The target was an Arc-type ribbon-helix-helix protein from Trichococcus.

Target sequence: MYANNKVEIRVSGVSHSLKKELFRIVEQKQKALGTKRYSLSDLVVEVLEDYIGESYREEAQQEQREFMGAVAKEVAKIDAIDQKGNLLIQSLNANTGTLQKVLNEL

Starting minibinder sequence: MSKKSKKSRAERRRRRKERLKKALKKQVKESTKNLEKFLKQQSGSSDPDDESLKRIARLMKKENKRILRRLR

Computed backbone of the complex, before any changes:
Amino acid sequence: MYANNKVEIRVSGVSHSLKKELFRIVEQKQKALGTKRYSLSDLVVEVLEDYIGESYREEAQQEQREFMGAVAKEVAKIDAIDQKGNLLIQSLNANTGTLQKVLNEL
Amino acid sequence: MSKKSKKSRAERRRRRKERLKKALKKQVKESTKNLEKFLKQQSGSSDPDDESLKRIARLMKKENKRILRRLR
């Protein structure tokens, strides 16, 4: 029951041109999918989920920039980096690539 | 063919995301274990350069915790 808890949202103030464009996109997706079961509600949910995901991604990127800034500050204090320090920096680069994959795929 | 292709494409995307998520979790957890080992090995050093490296390792552990929360 709670795991499948879907709600209704009412939106007013939709302009004629926006409504026309939304239905045009719905028709395009229906044609591409070969079904009329794809609805305006499906489109709106997809757009809202994409928007929320983009906001989540922006937050993660800001956190990563702050982290990298803190790391750069510590790196600037090092007079001589040895092999263990180089290996640590290499794993930092690998983690950065991992996070980028998460943000691009999710 | 097109009726199965819709379902198969959605299922392939979902499976790809799950495989990617599992691989990333494994990589981050392994990185954390290596950072913990590094910090243990360097616990006796008071060299200023080693202190900076230890602070970097602690920052990386904190970042790894945030990444794991996002991968939930």

All structures and outcomes here were computed, and none was measured at the bench.

## Variant 1: p.Asp49Lys/p.Ser52Ala

In the binder's second helix, Asp49 hydrogen-bonded to the backbone of target Asp79 and Ala80, and both it and Ser52 touched target Ile78. Predicted affinity for the double variant fell sharply. No reliable pose emerged. Lysine should have relieved repulsion from Asp79, so the backbone bonds or the serine may have mattered more.

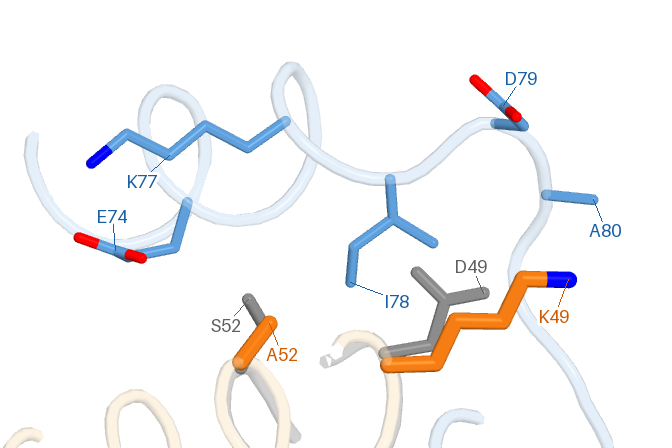
The p.Asp49Lys/p.Ser52Ala sites, with old side chains gray, new ones orange, and target residues including Ile78, Asp79 and Ala80 blue. Dashes in these pictures mark polar contacts in a single prediction; the description keeps to bonds found in a majority of the models.

## Variant 2: p.Val28Tyr

Binder Val28, in the first helix, only grazed target Thr98. I'd call tyrosine here a heavy loser for predicted binding. The binder could not be placed confidently, leaving no contacts to explain why.

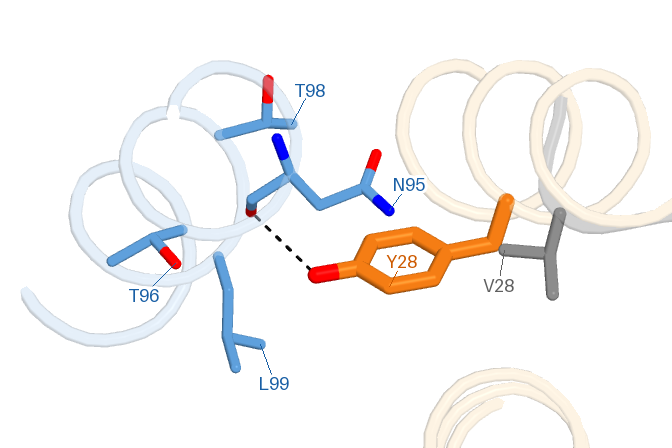
Mutation p.Val28Tyr beside target Asn95, Thr96, Thr98 and Leu99.

## Variant 3: p.Ser52Ala

Binder Ser52, which rested against target Ile78, was now mutated alone. Modelled affinity was greatly diminished versus the current lead, still the starting design. Alanine kept the Ile78 contact, so the loss may have reflected a role for the hydroxyl near the start of the helix. This mutation could have been enough to sink variant 1.

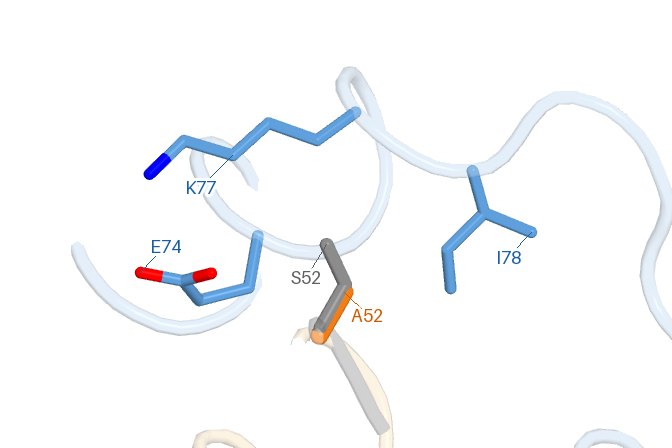
Mutation p.Ser52Ala near target Glu74, Lys77 and Ile78.

## Variant 4: p.Glu63Ser

Binder Glu63, in the second helix, lay against target Phe67. Serine likely made a looser binder than the current lead, by prediction. It still touched Phe67 and hydrogen-bonded to target Asn95, but binder Ser31 lost its own bond to Asn95, and binder Phe38 and Gln42 left target Lys84. Contacts gained elsewhere apparently did not compensate.

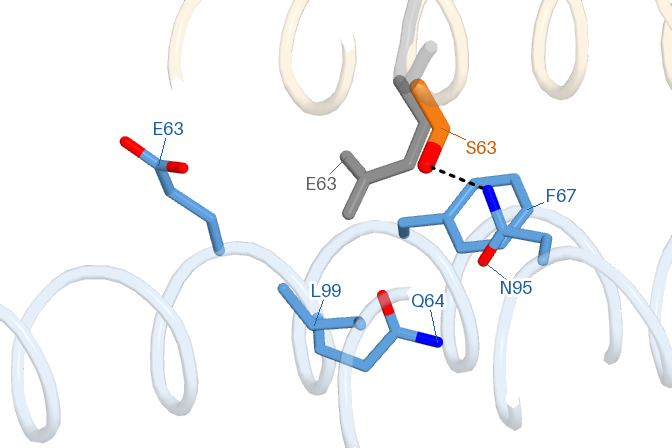
Mutation p.Glu63Ser with target Glu63, Gln64, Phe67 and Asn95.

## Variant 5: p.Lys17Arg/p.Leu59Ala

Lys17, in the binder's first helix, touched target Leu106, while Leu59 in the second covered target Phe67, Ala70 and Val71. Predicted affinity went down steeply, and no dependable pose remained. Stripping leucine from a hydrophobic patch seemed a likelier cause than exchanging one positive residue for another, though neither was tested alone.

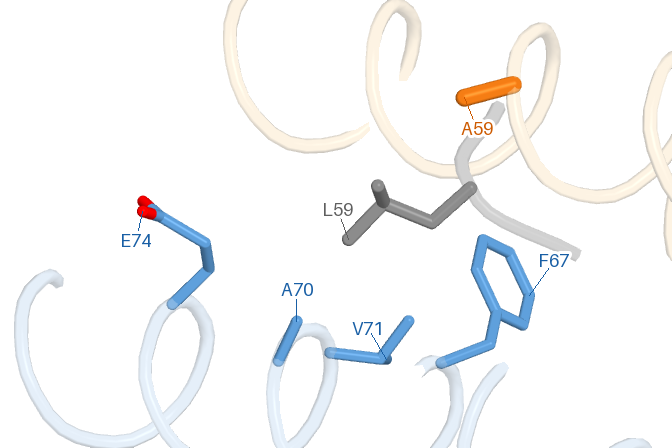
Mutation p.Leu59Ala facing target Phe67, Ala70 and Val71.

## Variant 6: p.Met60Trp/p.Asn64Ile

Midway along the binder's second helix, Met60 nestled among target Phe67, Leu88, Ser91 and Leu92, and Asn64 hydrogen-bonded to target Asn95. I'd call the pair a major loser for computed binding. Tryptophan kept methionine's partners and reached Asn95, but isoleucine found no stable contact, and binder Asp50 lost its salt bridge to target Lys84. The ring's bulk, the missing amide or both may have shifted the binder.

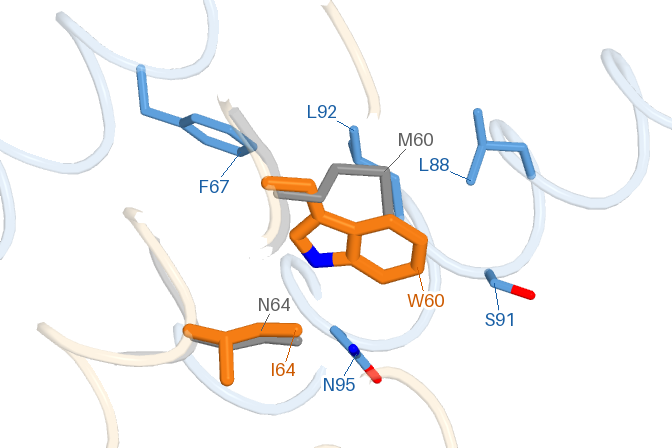
Mutations p.Met60Trp/p.Asn64Ile with target Phe67, Leu88, Leu92 and Asn95.

## Variant 7: p.Glu63Val

Valine replaced binder Glu63, the neighbor of target Phe67. Expected affinity was severely diminished versus the current lead, and the pose became uncertain. Greater hydrophobicity evidently was not enough, perhaps because valine branches close to the backbone and suits helices poorly.

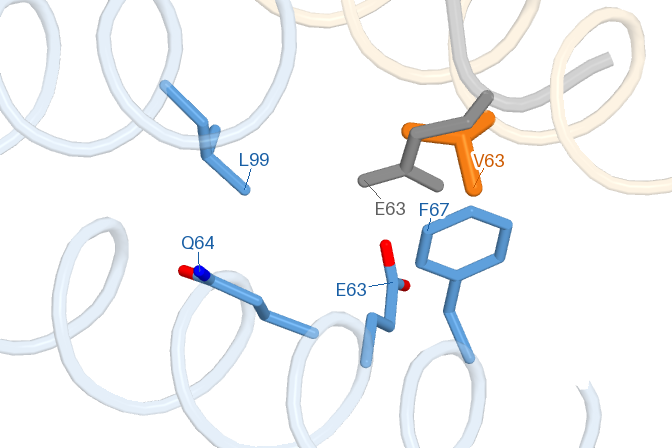
Mutation p.Glu63Val near target Glu63, Gln64 and Phe67.

## Variant 8: p.Arg70Met

Near the binder's C-terminus, Arg70 touched target Tyr56 and Ala60 and formed a salt bridge with target Glu63. Methionine likely made a tighter binder in the model, and this variant became the current lead. Met70 met target Ala60, Leu99, Val102 and Leu103, while binder Arg66 took over the salt bridge. A flexible nonpolar chain probably suited this greasy patch, with the charge pairing preserved next door.

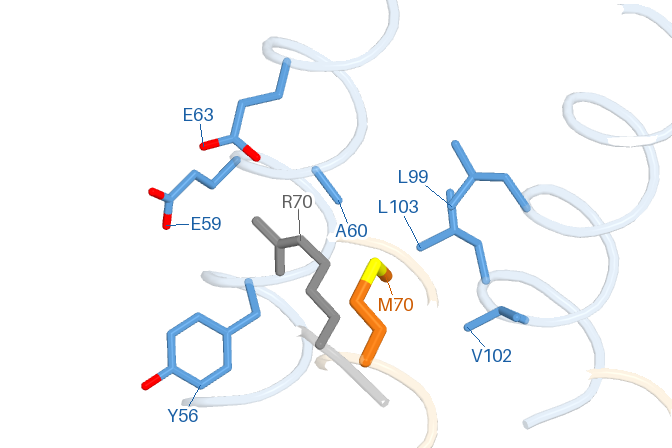
Mutation p.Arg70Met among target Tyr56, Ala60, Glu63, Leu99, Val102 and Leu103.

## Variant 9: p.Lys40Glu

Binder Lys40, in the first helix, had no lasting contact with the target. Predicted affinity stayed about the same, and the mutation was not kept. Glutamate also found no partner, which probably explained why reversing the charge mattered so little.

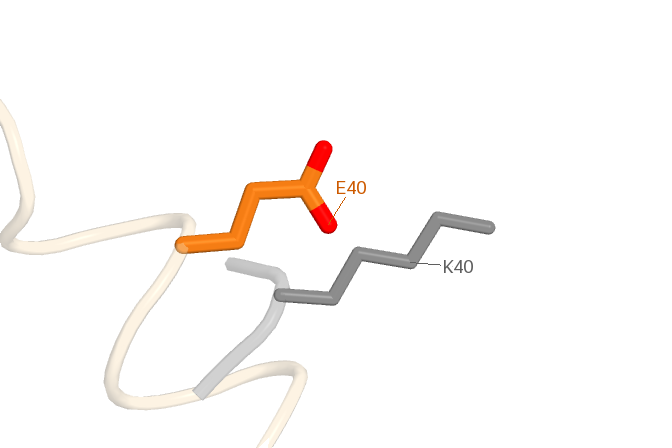
Mutation p.Lys40Glu, with no target residue near enough to draw.

## Variant 10: p.Lys7Leu

Lys7, near the binder's N-terminus, likewise made no consistent target contact. I'd call leucine neutral for predicted binding, and the current lead stood. Leu7 stayed unengaged, presumably having no target surface to bury itself against.

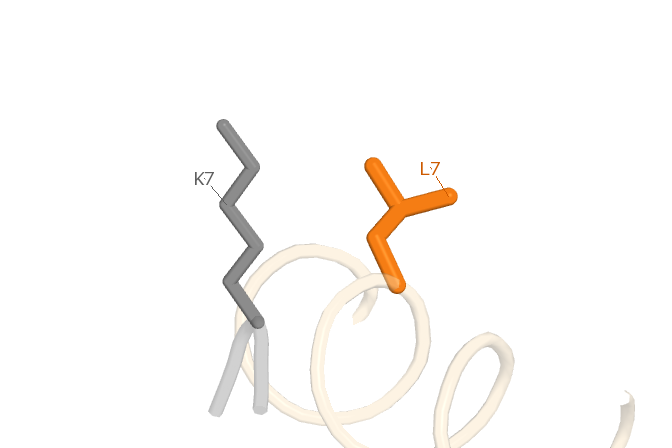
Mutation p.Lys7Leu, with the old binder laid onto the new pose and no target residue nearby.

## Variant 11: p.Asp50Tyr/p.Arg55Lys

Early in the binder's second helix, Asp50 formed a salt bridge with target Lys84, despite lying near target Asp82, and Arg55 formed one with target Glu74. Modelled affinity was far below that of the current lead. Tyr50 hydrogen-bonded to Asp82 and Lys55 still touched Glu74, but both bridges vanished, as did packing around Lys84. Those losses probably outweighed the new bond, although the blame could not be divided.

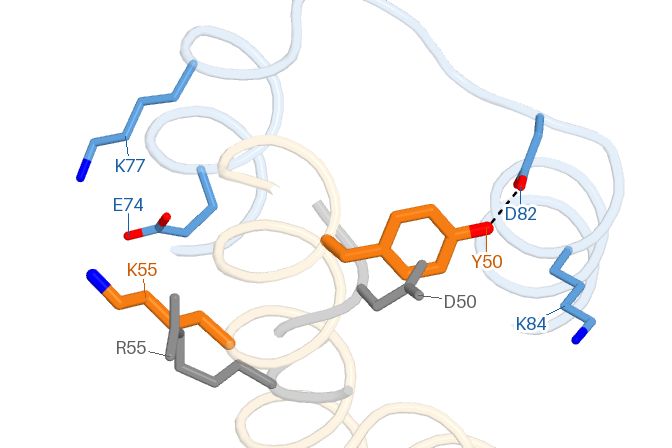
Mutations p.Asp50Tyr/p.Arg55Lys with target Glu74, Lys77, Asp82 and Lys84.

## Variant 12: p.Leu59Met/p.Glu63Thr

Binder Leu59 and Glu63 shared target Phe67, with Leu59 also reaching target Ala70 and Val71. The pair likely made a much looser binder, according to the prediction, which gave no trustworthy pose. Threonine branches like valine and may have posed the same problem, but losing leucine's shape could also have contributed.

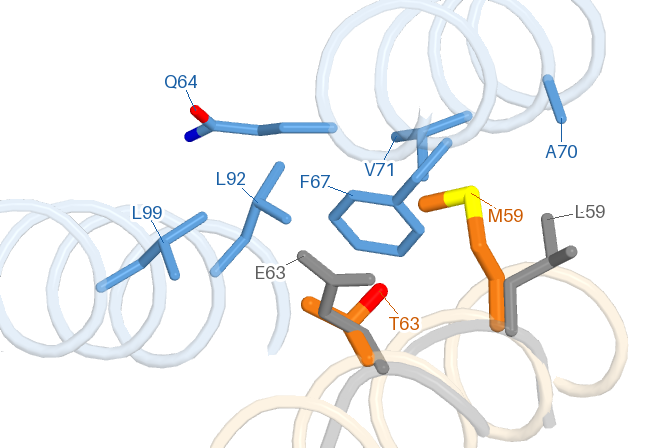
Variant p.Leu59Met/p.Glu63Thr laid onto the earlier pose, near target Gln64, Phe67, Ala70 and Val71.

## Variant 13: p.Val28Tyr/p.Ser43Ala

In the binder's first helix, Val28 brushed target Thr98 and Ser43 had no regular partner. Predicted affinity went up, and both mutations joined Met70 in the current lead. Tyr28 lay against target Asn95 and hydrogen-bonded to its backbone, while Ala43 stayed unengaged. Binder Arg16 also gained a salt bridge to target Glu105.

The same tyrosine had fared very badly in variant 2. Any benefit from its longer reach therefore seemed to depend on binder Met70, Ala43 or both, and neither new mutation could take the credit alone.

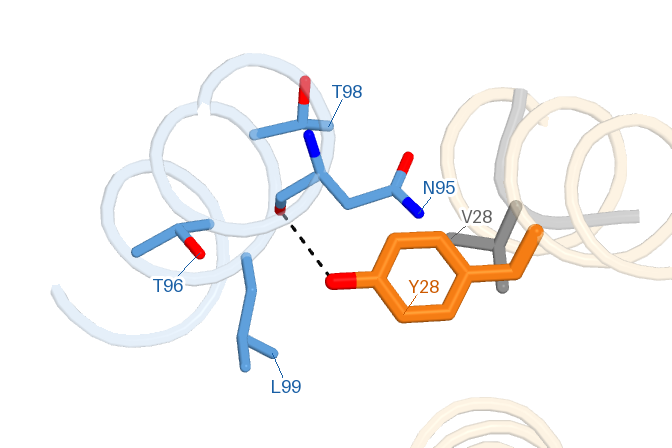
Mutation p.Val28Tyr with target Asn95, Thr96, Thr98 and Leu99.

## Variant 14: p.Met60Arg/p.Arg66Glu

Binder Met60 occupied the patch around target Phe67, Leu88 and Leu92, and binder Arg66 paired with target Glu63. I'd call this combination a severe loser for expected binding. With no credible pose, only chemistry suggested reasons: arginine would bring charge into a nonpolar site, and glutamate would turn attraction into repulsion.

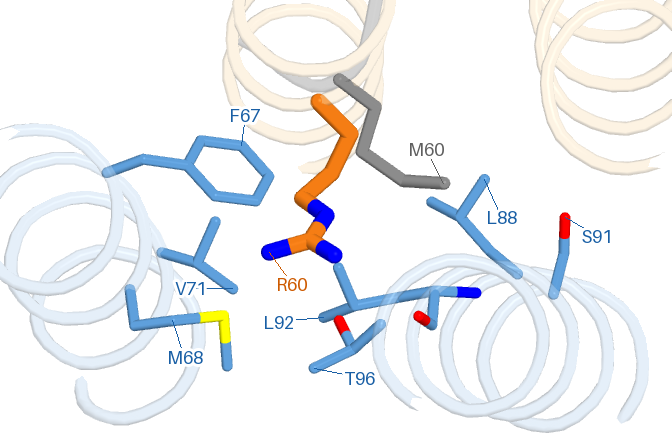
Mutation p.Met60Arg, with the variant laid onto the earlier pose, among target Phe67, Leu88, Ser91 and Leu92.

## Variant 15: p.Glu63His

Histidine replaced binder Glu63, which still leaned on target Phe67. Computed affinity improved over the current lead, and the mutation was carried forward. His63 kept Phe67 and added both packing and hydrogen bonds with target Glu63 and Gln64. Its polar ring probably offered a combination that serine, valine and threonine lacked: a flat face for phenylalanine and enough reach to bond with those neighbors.

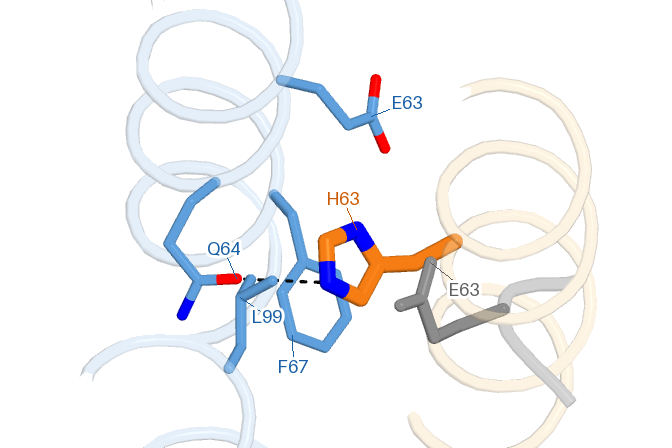
Mutation p.Glu63His beside target Glu63, Gln64 and Phe67.

## Variant 16: p.Leu35Thr

Binder Leu35, in the first helix, made only glancing contact with target Leu88. Threonine likely made a far looser binder in the model. Thr35 held no target contact, and binder Phe38 and Gln42 slipped off target Lys84. Leucine may have supported the helix that positioned them, a role its slight direct contact would not reveal.

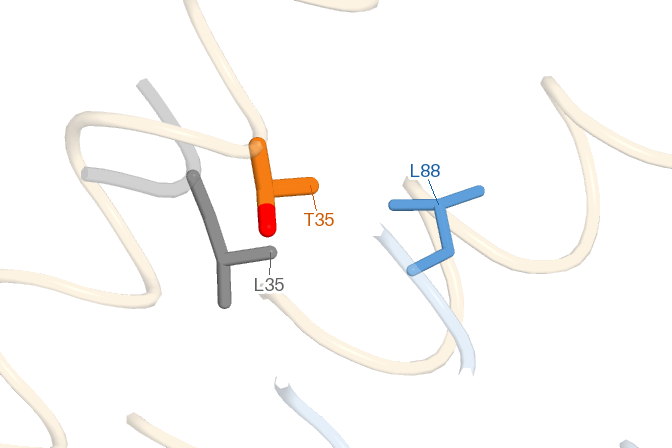
Mutation p.Leu35Thr near target Leu88.

## Variant 17: p.Lys21Val

Binder Lys21, also in the first helix, just reached target Val102. Predicted affinity for the valine variant went down. Val21 touched Val102 equally lightly, and binder Leu20 lost contact with target Lys101. These small changes did not clearly explain the drop.

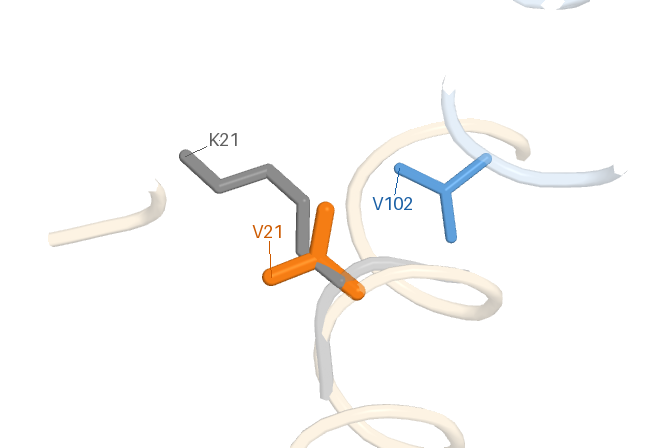
Mutation p.Lys21Val near target Val102, with the old binder laid onto the new pose.

## Variant 18: p.Arg16Tyr

Binder Arg16 tied the first helix to target Glu105 through a salt bridge. I'd call tyrosine a loser for modelled binding. Its ring rested on Glu105, but the bridge was gone and binder Arg13 lost its hydrogen bond to that residue's backbone. This acidic site apparently preferred a positive partner.

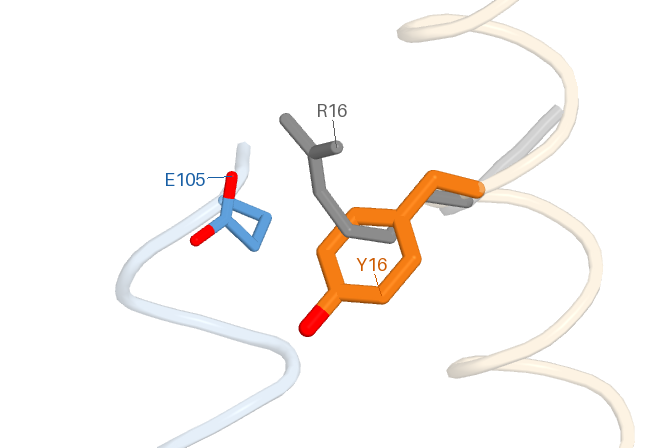
Mutation p.Arg16Tyr beside target Glu105, with the old binder laid onto the new pose.

## Variant 19: p.Met70Ile

In the current lead, binder Met70 had settled against target Glu59, Ala60 and Glu63. With isoleucine, predicted affinity was diminished. Ile70 kept those partners and added target Tyr56, so its contacts did not explain the decline. Binder Met60 did lose target Ser91, and a stiffer, branched side chain may have fitted the helix less well.

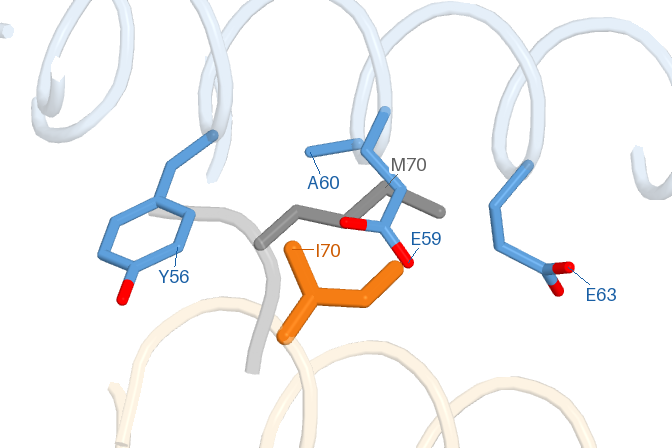
Mutation p.Met70Ile with target Tyr56, Glu59, Ala60 and Glu63.

## The final design

The best design was variant 15, carrying p.Val28Tyr/p.Ser43Ala/p.Glu63His/p.Arg70Met. Its predicted binding was far better than that of the starting design, and its interface was modelled with confidence.

Final sequence: MSKKSKKSRAERRRRRKERLKKALKKQYKESTKNLEKFLKQQAGSSDPDDESLKRIARLMKKHNKRILRMLR

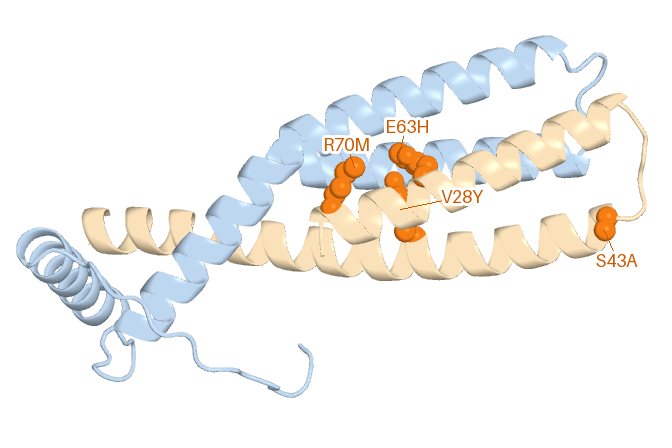
The final complex, with the target pale blue, the binder pale orange and side chains that differ from the start as orange spheres.

## What this target wanted

The predictions favored a nonpolar center, with binder Phe38, Leu53, Ile56, Leu59 and Met60 covering the surface around target Phe67 and Leu88. Further along the binder, they preferred histidine's polar ring at 63 and flexible methionine at 70. Tyrosine at binder position 28 engaged target Asn95, but was favored only alongside Ala43 and Met70.

Around that center, the favored designs kept complementary charges: binder Arg16 with target Glu105, binder Asp50 with target Lys84, binder Arg55 with target Glu74, and binder Arg66 with target Glu63. They also retained binder Asp49 and Ser52 beside target Ile78.

The predictions argued against serine or valine at binder position 63, and against residues branched near the backbone at 21, 35 and 70. Paired mutations suggested, less firmly, leaving binder Leu59 and Met60 intact. Lost packing on target Lys84 repeatedly accompanied weaker predicted binding, even when new contacts appeared elsewhere.